# Fitting a helical minibinder to an L,D-transpeptidase

How can a helical binder cover a surface where oily side chains lie among charged ones? Burying nonpolar groups is generally favourable, but a charge or hydroxyl that loses its water needs a new partner. The target here, an L,D-transpeptidase family protein from Polymorphobacter fuscus, poses this problem across a patch of strands and loops.

Target sequence, possibly a single domain of the protein: MTLFASLSAGTVEAFNEAVPAVFGRAGTIAADAKREGDGASPIGAWPVRAALLRPDRMAAPATALPWRWLRADDGWSDDAADPAYNRPVRHPHRFGAERLWRDDGAYDIIIVLGHNDRPPLAPLGSAIFFHCTRPDRRPTQGCVAVDRPVLARWLDRLQPGDRLVIAP

Starting minibinder, 72 residues long: MEFFEKFKEAYDKKDKEEIKRLMREFVKENKGLSLVQMLKLVDKRAKEAGSTQDQQDVLFEFLIKAVQELMN

In silico complex, binder last:
Amino acid sequence: MTLFASLSAGTVEAFNEAVPAVFGRAGTIAADAKREGDGASPIGAWPVRAALLRPDRMAAPATALPWRWLRADDGWSDDAADPAYNRPVRHPHRFGAERLWRDDGAYDIIIVLGHNDRPPLAPLGSAIFFHCTRPDRRPTQGCVAVDRPVLARWLDRLQPGDRLVIAP
Amino acid sequence: MEFFEKFKEAYDKKDKEEIKRLMREFVKENKGLSLVQMLKLVDKRAKEAGSTQDQQDVLFEFLIKAVQELMN
């Protein structure tokens, strides 16, 4: 299955529905031009790898994706100097890393995408996820987000081999 | 010869230059479409033609690059 995220349409289209979506605050960017901190969603077809899920906010999903429960000390390295750049880590961590256990609901469901991950190359971008919108639906720092009820429904239908296409 | 037959042949031969040429031709023939519309069209037709996941990944990679080159 291919999911189509279009900035110009402001939607992600999948499973015979098109839903409102938010993108990076700087819009979209060519994948080879993307750099850490640029705020842009990378144009490309990115494999869906796995899901990280809040145990206190949902029941175990019926997904075929590899998945695990998110932990309070889970992080994701976004530090270009880190040997673990663009990989999951645990806090406390010696390098800069995003904390994944958020109070705003944005990371209640994290779909890990295959952006800059085989191998990760600093500083070409990190932590590009497909995740839930915040309550105010503000733009992301490069991720793509849809509302949690939608993403929860889609999670049960996602499987290895699926792709999220990000396009202008 | 149909576009997808030519693509499958170039793919099997690992002929990257022919794949690039085919993608540029596709972009020019479909210049009224946006990138996402072209990707949807290629996705639909590749699945109808029985393309493998690996073939579809190569199609998407090369089509995106061709659009970036021709629309910049």

All structures and binding outcomes here are predictions about the interface, untested by experiment. Each candidate carries one mutation and is compared with the template, the best design so far.

## Helices 3 and 4 against the strands

What happens on changing the binder's aspartate 43 to glutamate? This helix 3 residue hydrogen-bonds to the target's Thr2 and rests against its Phe4.

Prediction: Computed binding goes up, and the candidate becomes the template. Glu43 keeps both contacts while the binder shifts. Its Leu35, Leu39 and Asp57 now meet target Pro168, Phe4 and Ala45, respectively, and its Val36 leaves target Phe4, Ser6 and Ala167. The extra methylene may let the helices settle differently without breaking the hydrogen bond.

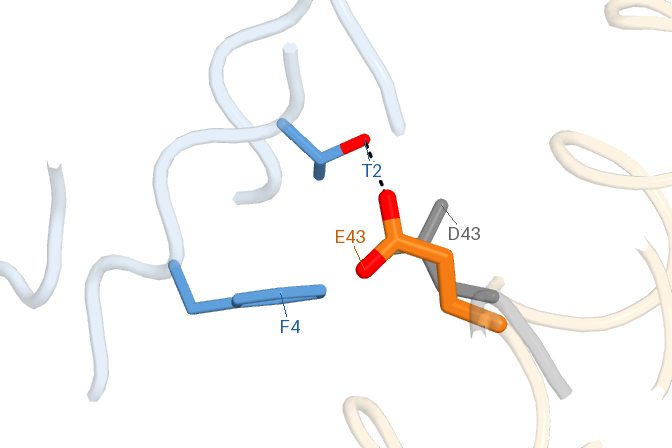
Binder aspartate 43 (gray) to glutamate (orange), with target Thr2 and Phe4 in blue. The close-ups each come from a single predicted structure, whose polar contacts are dashed; some don't hold up in repeat predictions, and the text doesn't count them.

Binder Val36 now lies against target Glu13. What follows from mutating valine 36 to glutamine?

Prediction: The mutation is predicted to be strongly deleterious. No reliable bound arrangement emerges, perhaps because a long polar side chain cannot stand in for compact valine.

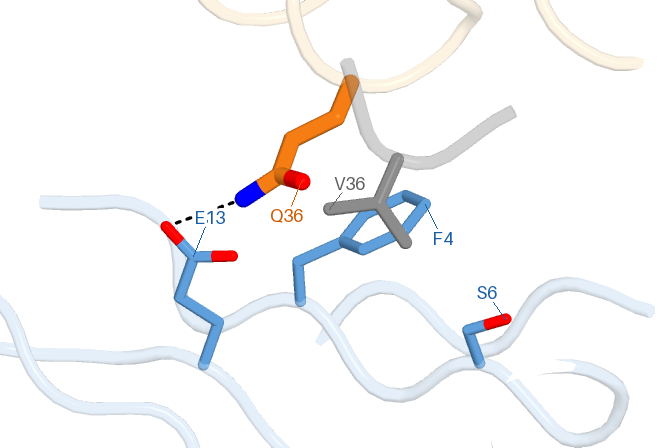
Valine 36 to glutamine, shown with target Phe4, Ser6 and Glu13.

On helix 4, binder Phe60 covers target Thr2, Phe4 and Val165. How does phenylalanine 60 to methionine fare?

Prediction: It is predicted to impair binding, so phenylalanine stays. Met60 touches target Arg163 in place of those partners, and binder Leu35 loses target Pro168. A broad ring probably covers this largely nonpolar patch better than a flexible chain.

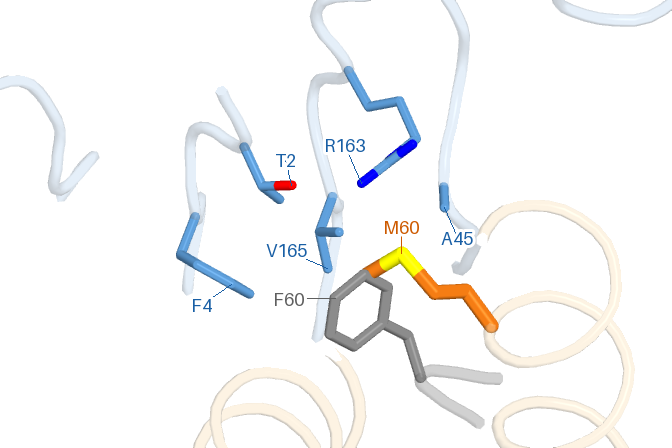
Phenylalanine 60 to methionine, among target Thr2, Phe4, Ala45, Arg163 and Val165.

What is the effect of leucine 39 to arginine, where the binder's helix 3 meets target Phe4?

Prediction: Computed binding goes down sharply, and the binder cannot be placed with confidence. A likely cause is the cost of putting a long, charged side chain into a nonpolar contact.

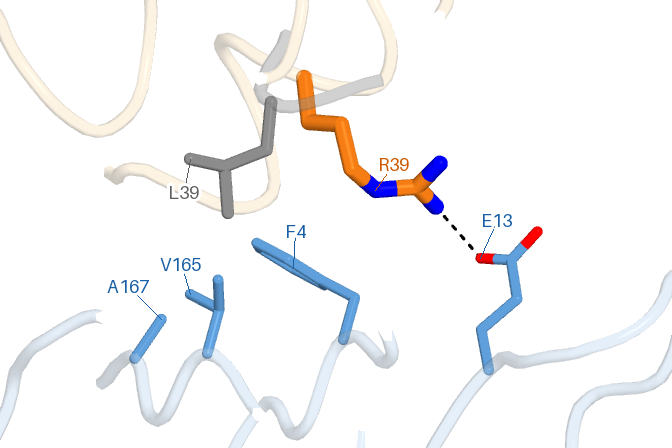
Leucine 39 to arginine, with target Phe4, Glu13, Val165 and Ala167.

## Helix 4 near the target's Ala167

Binder Ile64 sits against target Ile43, Ala167 and Pro168. What does isoleucine 64 to tyrosine do?

Prediction: Tyrosine is predicted to be highly damaging. The candidate has no convincing docking position, which suggests that the ring needs more room than this spot offers.

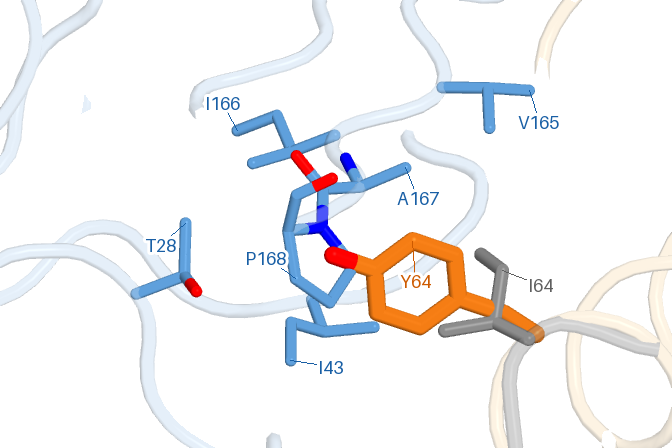
Isoleucine 64 to tyrosine, overlaid on the template's pose near target Thr28, Ile43, Ala167 and Pro168.

And isoleucine 64 to tryptophan, facing the same target residues?

Prediction: This too is predicted to impair binding severely, leaving no dependable model of the complex. Crowding is a plausible explanation for both aromatic replacements.

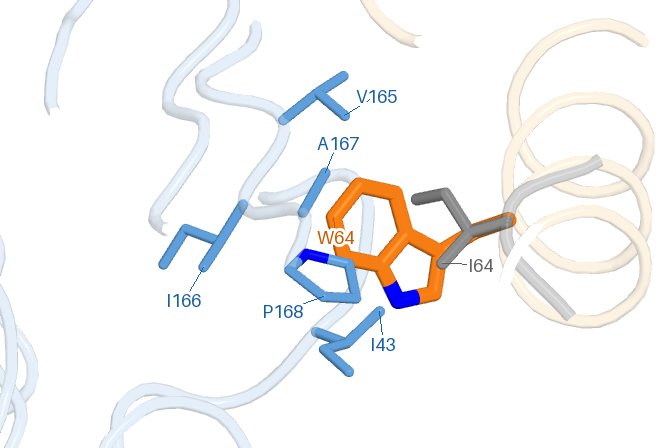
Isoleucine 64 to tryptophan, overlaid on the template's pose near target Ile43, Val165, Ala167 and Pro168.

## Helix 3 beside the target's Glu13

How does the binder respond to valine 36 to alanine, at its contact with target Glu13?

Prediction: Computed binding falls steeply, and the binder's placement becomes uncertain. Alanine is nonpolar but lacks valine's branches, so lost packing may be responsible.

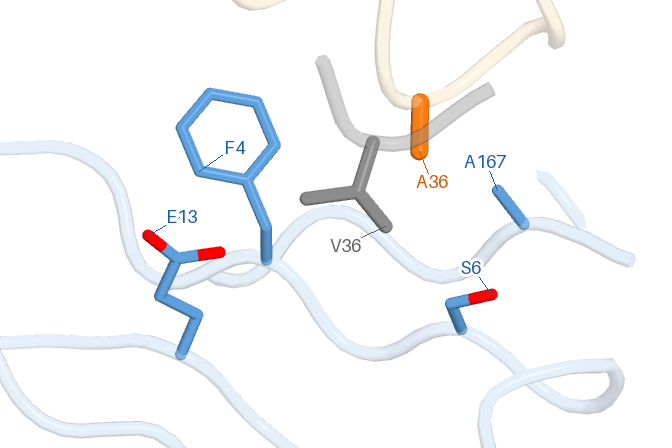
Valine 36 to alanine, beside target Phe4, Ser6, Glu13 and Ala167.

Binder Lys40 leans on target Phe4 and forms a salt bridge with target Glu13. What comes of lysine 40 to histidine?

Prediction: The exchange is predicted to be neutral, and the template keeps lysine. His40 touches both residues and hydrogen-bonds to target Glu13. Binder Asp54 also gains a salt bridge to target Arg163, and binder Glu61 a hydrogen bond to the backbone of target Ala45. Together these may offset the lost lysine charge.

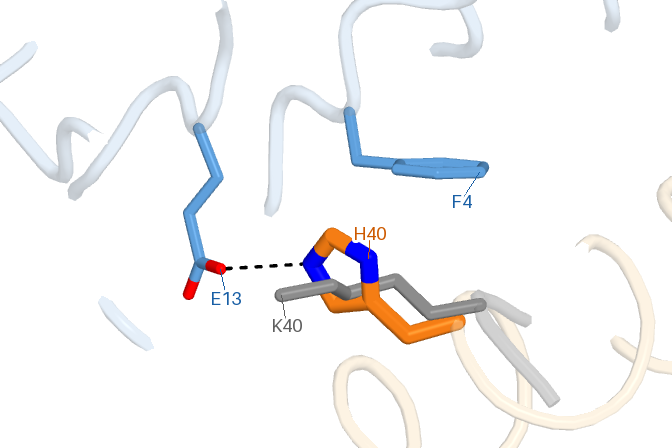
Lysine 40 to histidine, with target Phe4 and Glu13.

What about valine 36 to asparagine, again replacing the binder side chain that rests on target Glu13?

Prediction: Asparagine is predicted to be very damaging. It only grazes target Ser6, and a new salt bridge between binder Asp54 and target Arg163 does not compensate. With glutamine and alanine also faring badly, the position appears to depend on both valine's shape and its nonpolar character.

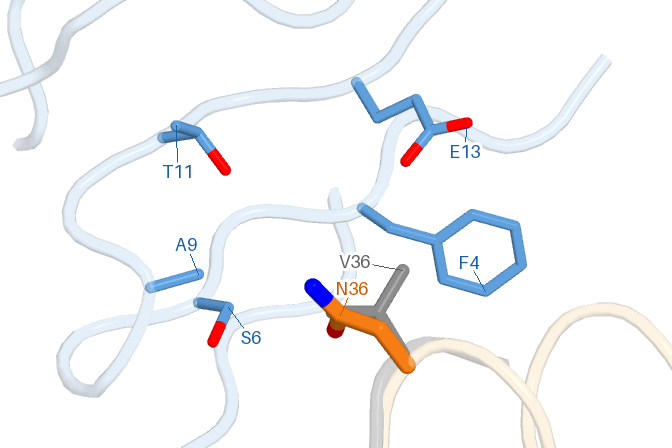
Valine 36 to asparagine, among target Phe4, Ser6, Ala9, Thr11 and Glu13.

## The acidic residues of helix 4

Binder Glu61 lightly brushes target Gly44 and Ala45. What results from glutamate 61 to leucine?

Prediction: Leucine is predicted to be tolerated, with no clear gain, and is not carried forward. It makes no lasting contact with the target. Glutamate probably contributes little in this template, leaving little to lose.

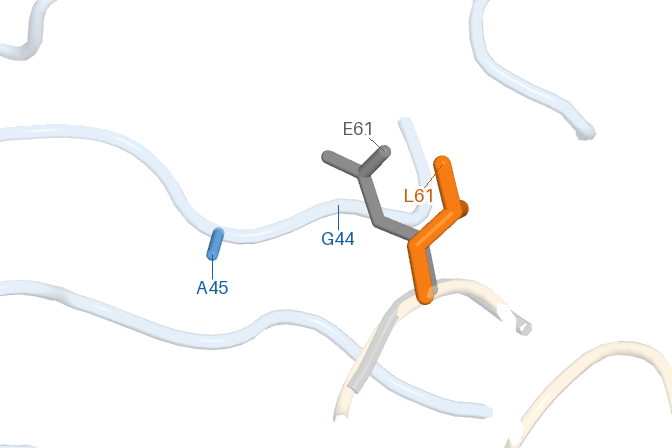
Glutamate 61 to leucine, near target Gly44 and Ala45.

Binder Asp54 is only just in contact with target Arg163. How does aspartate 54 to glutamate compare?

Prediction: Computed binding is essentially unchanged, and the template stands. Despite its longer reach, Glu54 finds no steady partner, perhaps because it remains mostly in water.

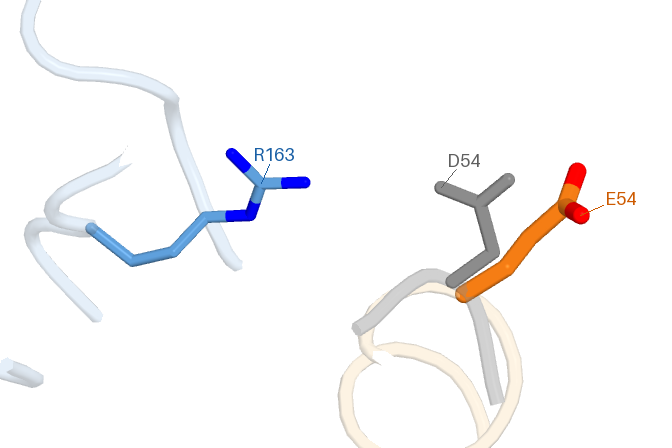
Aspartate 54 to glutamate, with target Arg163.

## The surface from the target's Phe4 to Pro168

Binder Leu39 lies against target Phe4. What happens with leucine 39 to isoleucine?

Prediction: The mutation is predicted to impair binding greatly, and no trustworthy complex results. The two residues are isomers, so shape is the likely issue: isoleucine branches next to the backbone and may miss the space that leucine's forked tip fills.

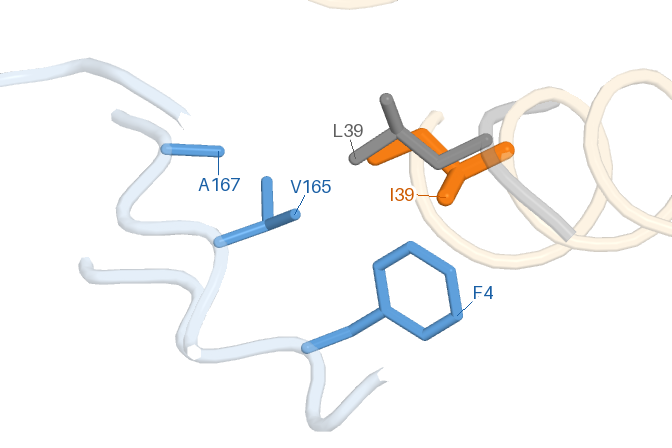
Leucine 39 to isoleucine, superimposed on the template's pose with target Phe4, Val165 and Ala167.

At that same contact with target Phe4, how does leucine 39 to valine fare?

Prediction: Computed binding again drops a long way, with no well-defined placement. Valine is shorter than leucine and less favourable in a helix, and either difference could contribute.

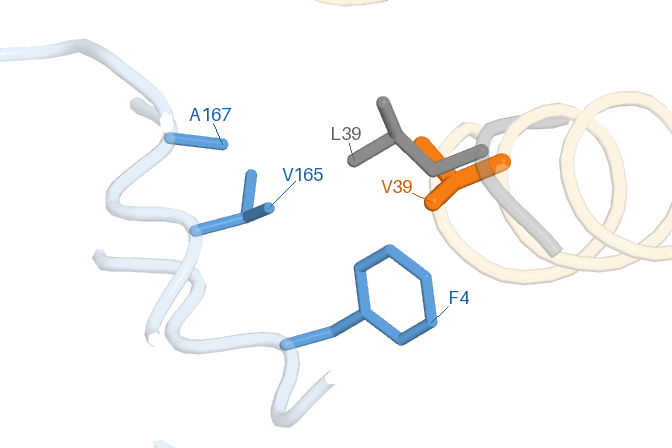
Leucine 39 to valine, superimposed on the template's pose with target Phe4, Val165 and Ala167.

What follows from isoleucine 64 to alanine, where the binder touches target Ile43, Ala167 and Pro168?

Prediction: Alanine is predicted to be highly advantageous, and this candidate becomes the template. Ala64 touches only target Ala167. Binder Gln68 gains hydrogen bonds to the backbone and side chain of target Thr28, and binder Phe60 reaches target Ala45, although binder Glu43 leaves target Phe4. A small residue may let helix 4 seat more closely, which would also fit the results for tyrosine and tryptophan. A side chain can lose contacts while its neighbours gain them.

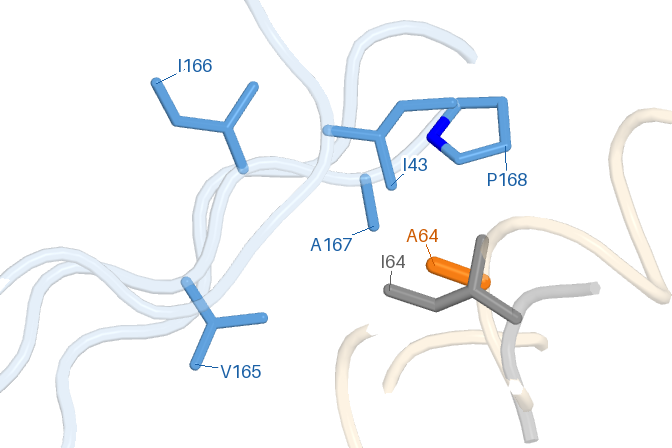
Isoleucine 64 to alanine, with target Ile43, Val165, Ile166, Ala167 and Pro168.

In this template, binder Lys40 lies along target Phe4 and Glu13 and pairs with the latter's charge. What does lysine 40 to tryptophan do?

Prediction: It is predicted to be severely deleterious, with no credible bound position. Tryptophan removes the salt bridge and may be too bulky to take up a substitute hydrogen bond as histidine does.

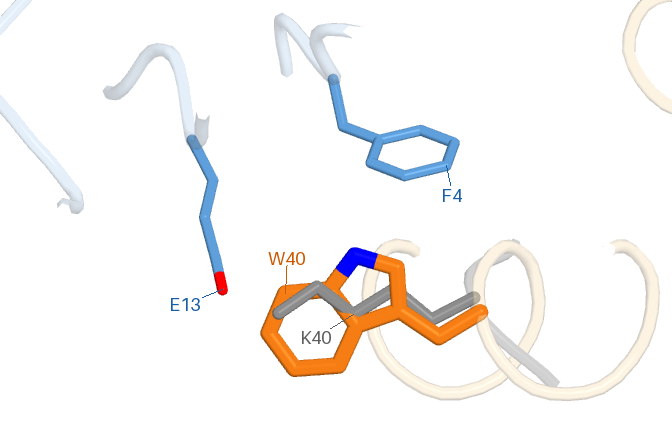
Lysine 40 to tryptophan, laid onto the template's pose beside target Phe4 and Glu13.

Binder Leu39 now contacts both Phe4 and Val165 of the target. What is the result of leucine 39 to serine?

Prediction: Computed binding goes down heavily, and the docking is unresolved. Small, polar serine presumably leaves these nonpolar residues poorly covered.

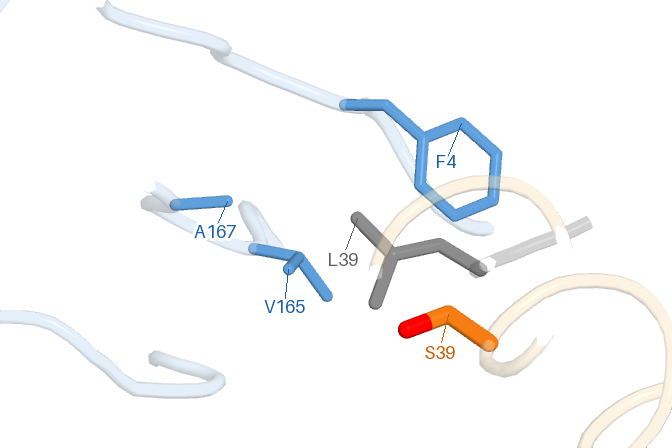
Leucine 39 to serine, near target Phe4, Val165 and Ala167.

## The rim of the interface

Binder Glu61 now rests on target Gly44. How does glutamate 61 to asparagine turn out?

Prediction: The mutation is predicted to be strongly damaging. Asn61 hydrogen-bonds to the backbone of target Ala45, while binder Gln53 bonds to the backbone of target Gly161 and binder Gln56 to target Arg163. However, binder Gln68 loses its hydrogen bonds to target Thr28, and binder Met71 leaves target Pro168. Those losses may outweigh the gains. The neutral leucine result comes from a template without the Gln68 bonds, so the two cases are not directly comparable.

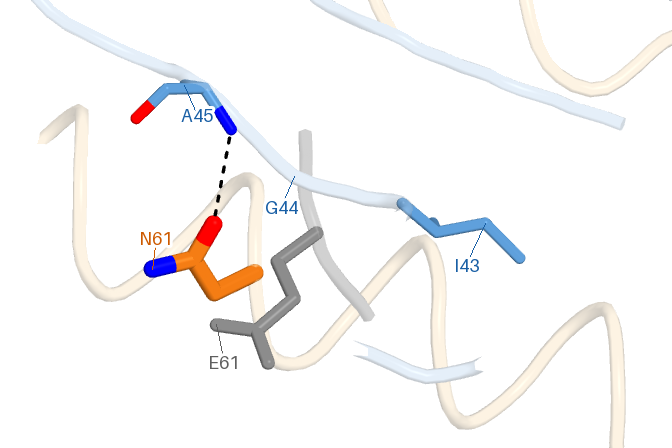
Glutamate 61 to asparagine, with target Ile43, Gly44 and Ala45.

On helix 3, binder Leu35 contacts target Ala167 and Pro168. What comes of leucine 35 to valine?

Prediction: Valine is predicted to improve binding and joins the template. Val35 only skims target Ser6, Ser8, Ala167 and Pro168, while binder Val67 gains contact with that proline. The shorter side chain may make room for helix 4, though the contacts alone do not establish this.

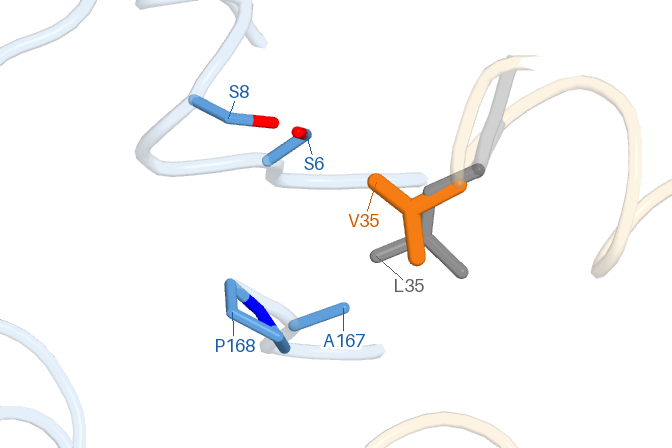
Leucine 35 to valine, among target Ser6, Ser8, Ala167 and Pro168.

## The interface as a whole

The best design combines aspartate 43 to glutamate, isoleucine 64 to alanine and leucine 35 to valine. Its predicted binding is far better than that of the starting design, and its interface is modelled with confidence.

Final sequence: MEFFEKFKEAYDKKDKEEIKRLMREFVKENKGLSVVQMLKLVEKRAKEAGSTQDQQDVLFEFLAKAVQELMN

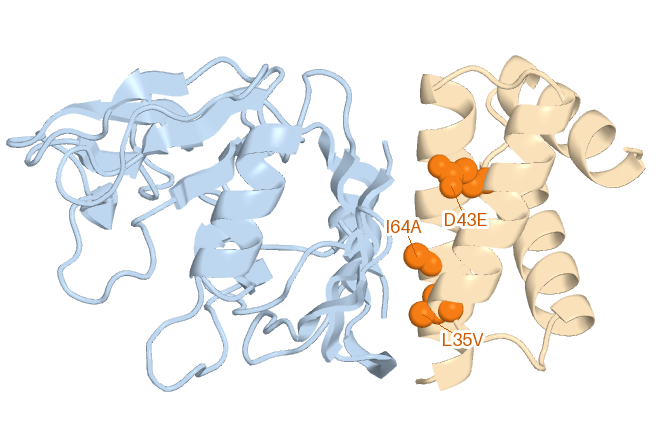
The final complex, with the target pale blue, the binder pale orange and the side chains that differ from the start as orange spheres.

The predictions favor a nonpolar centre, with binder Leu39 and Phe60 covering target Phe4 and Val165. Position 39 appears to need leucine's particular shape, position 60 does better with an aromatic ring than with methionine, and nearby position 36 prefers valine to every replacement tried.

Around that centre, they favor matched polar partners: binder Lys40 with target Glu13, binder Glu43 with target Thr2, binder Asp57 with target Arg163, and binder Gln68 with target Thr28. The last two pairings rest on modelled contacts, as neither position is mutated directly. Histidine is tolerated at binder position 40.

Near target Ala167 and Pro168, the predictions favor smaller binder side chains, alanine at 64 and valine at 35, with binder Val67 and Met71 resting on the proline. They argue against large rings at 64, tryptophan at 40, asparagine at 61, and replacing Leu39 even with a close chemical relative.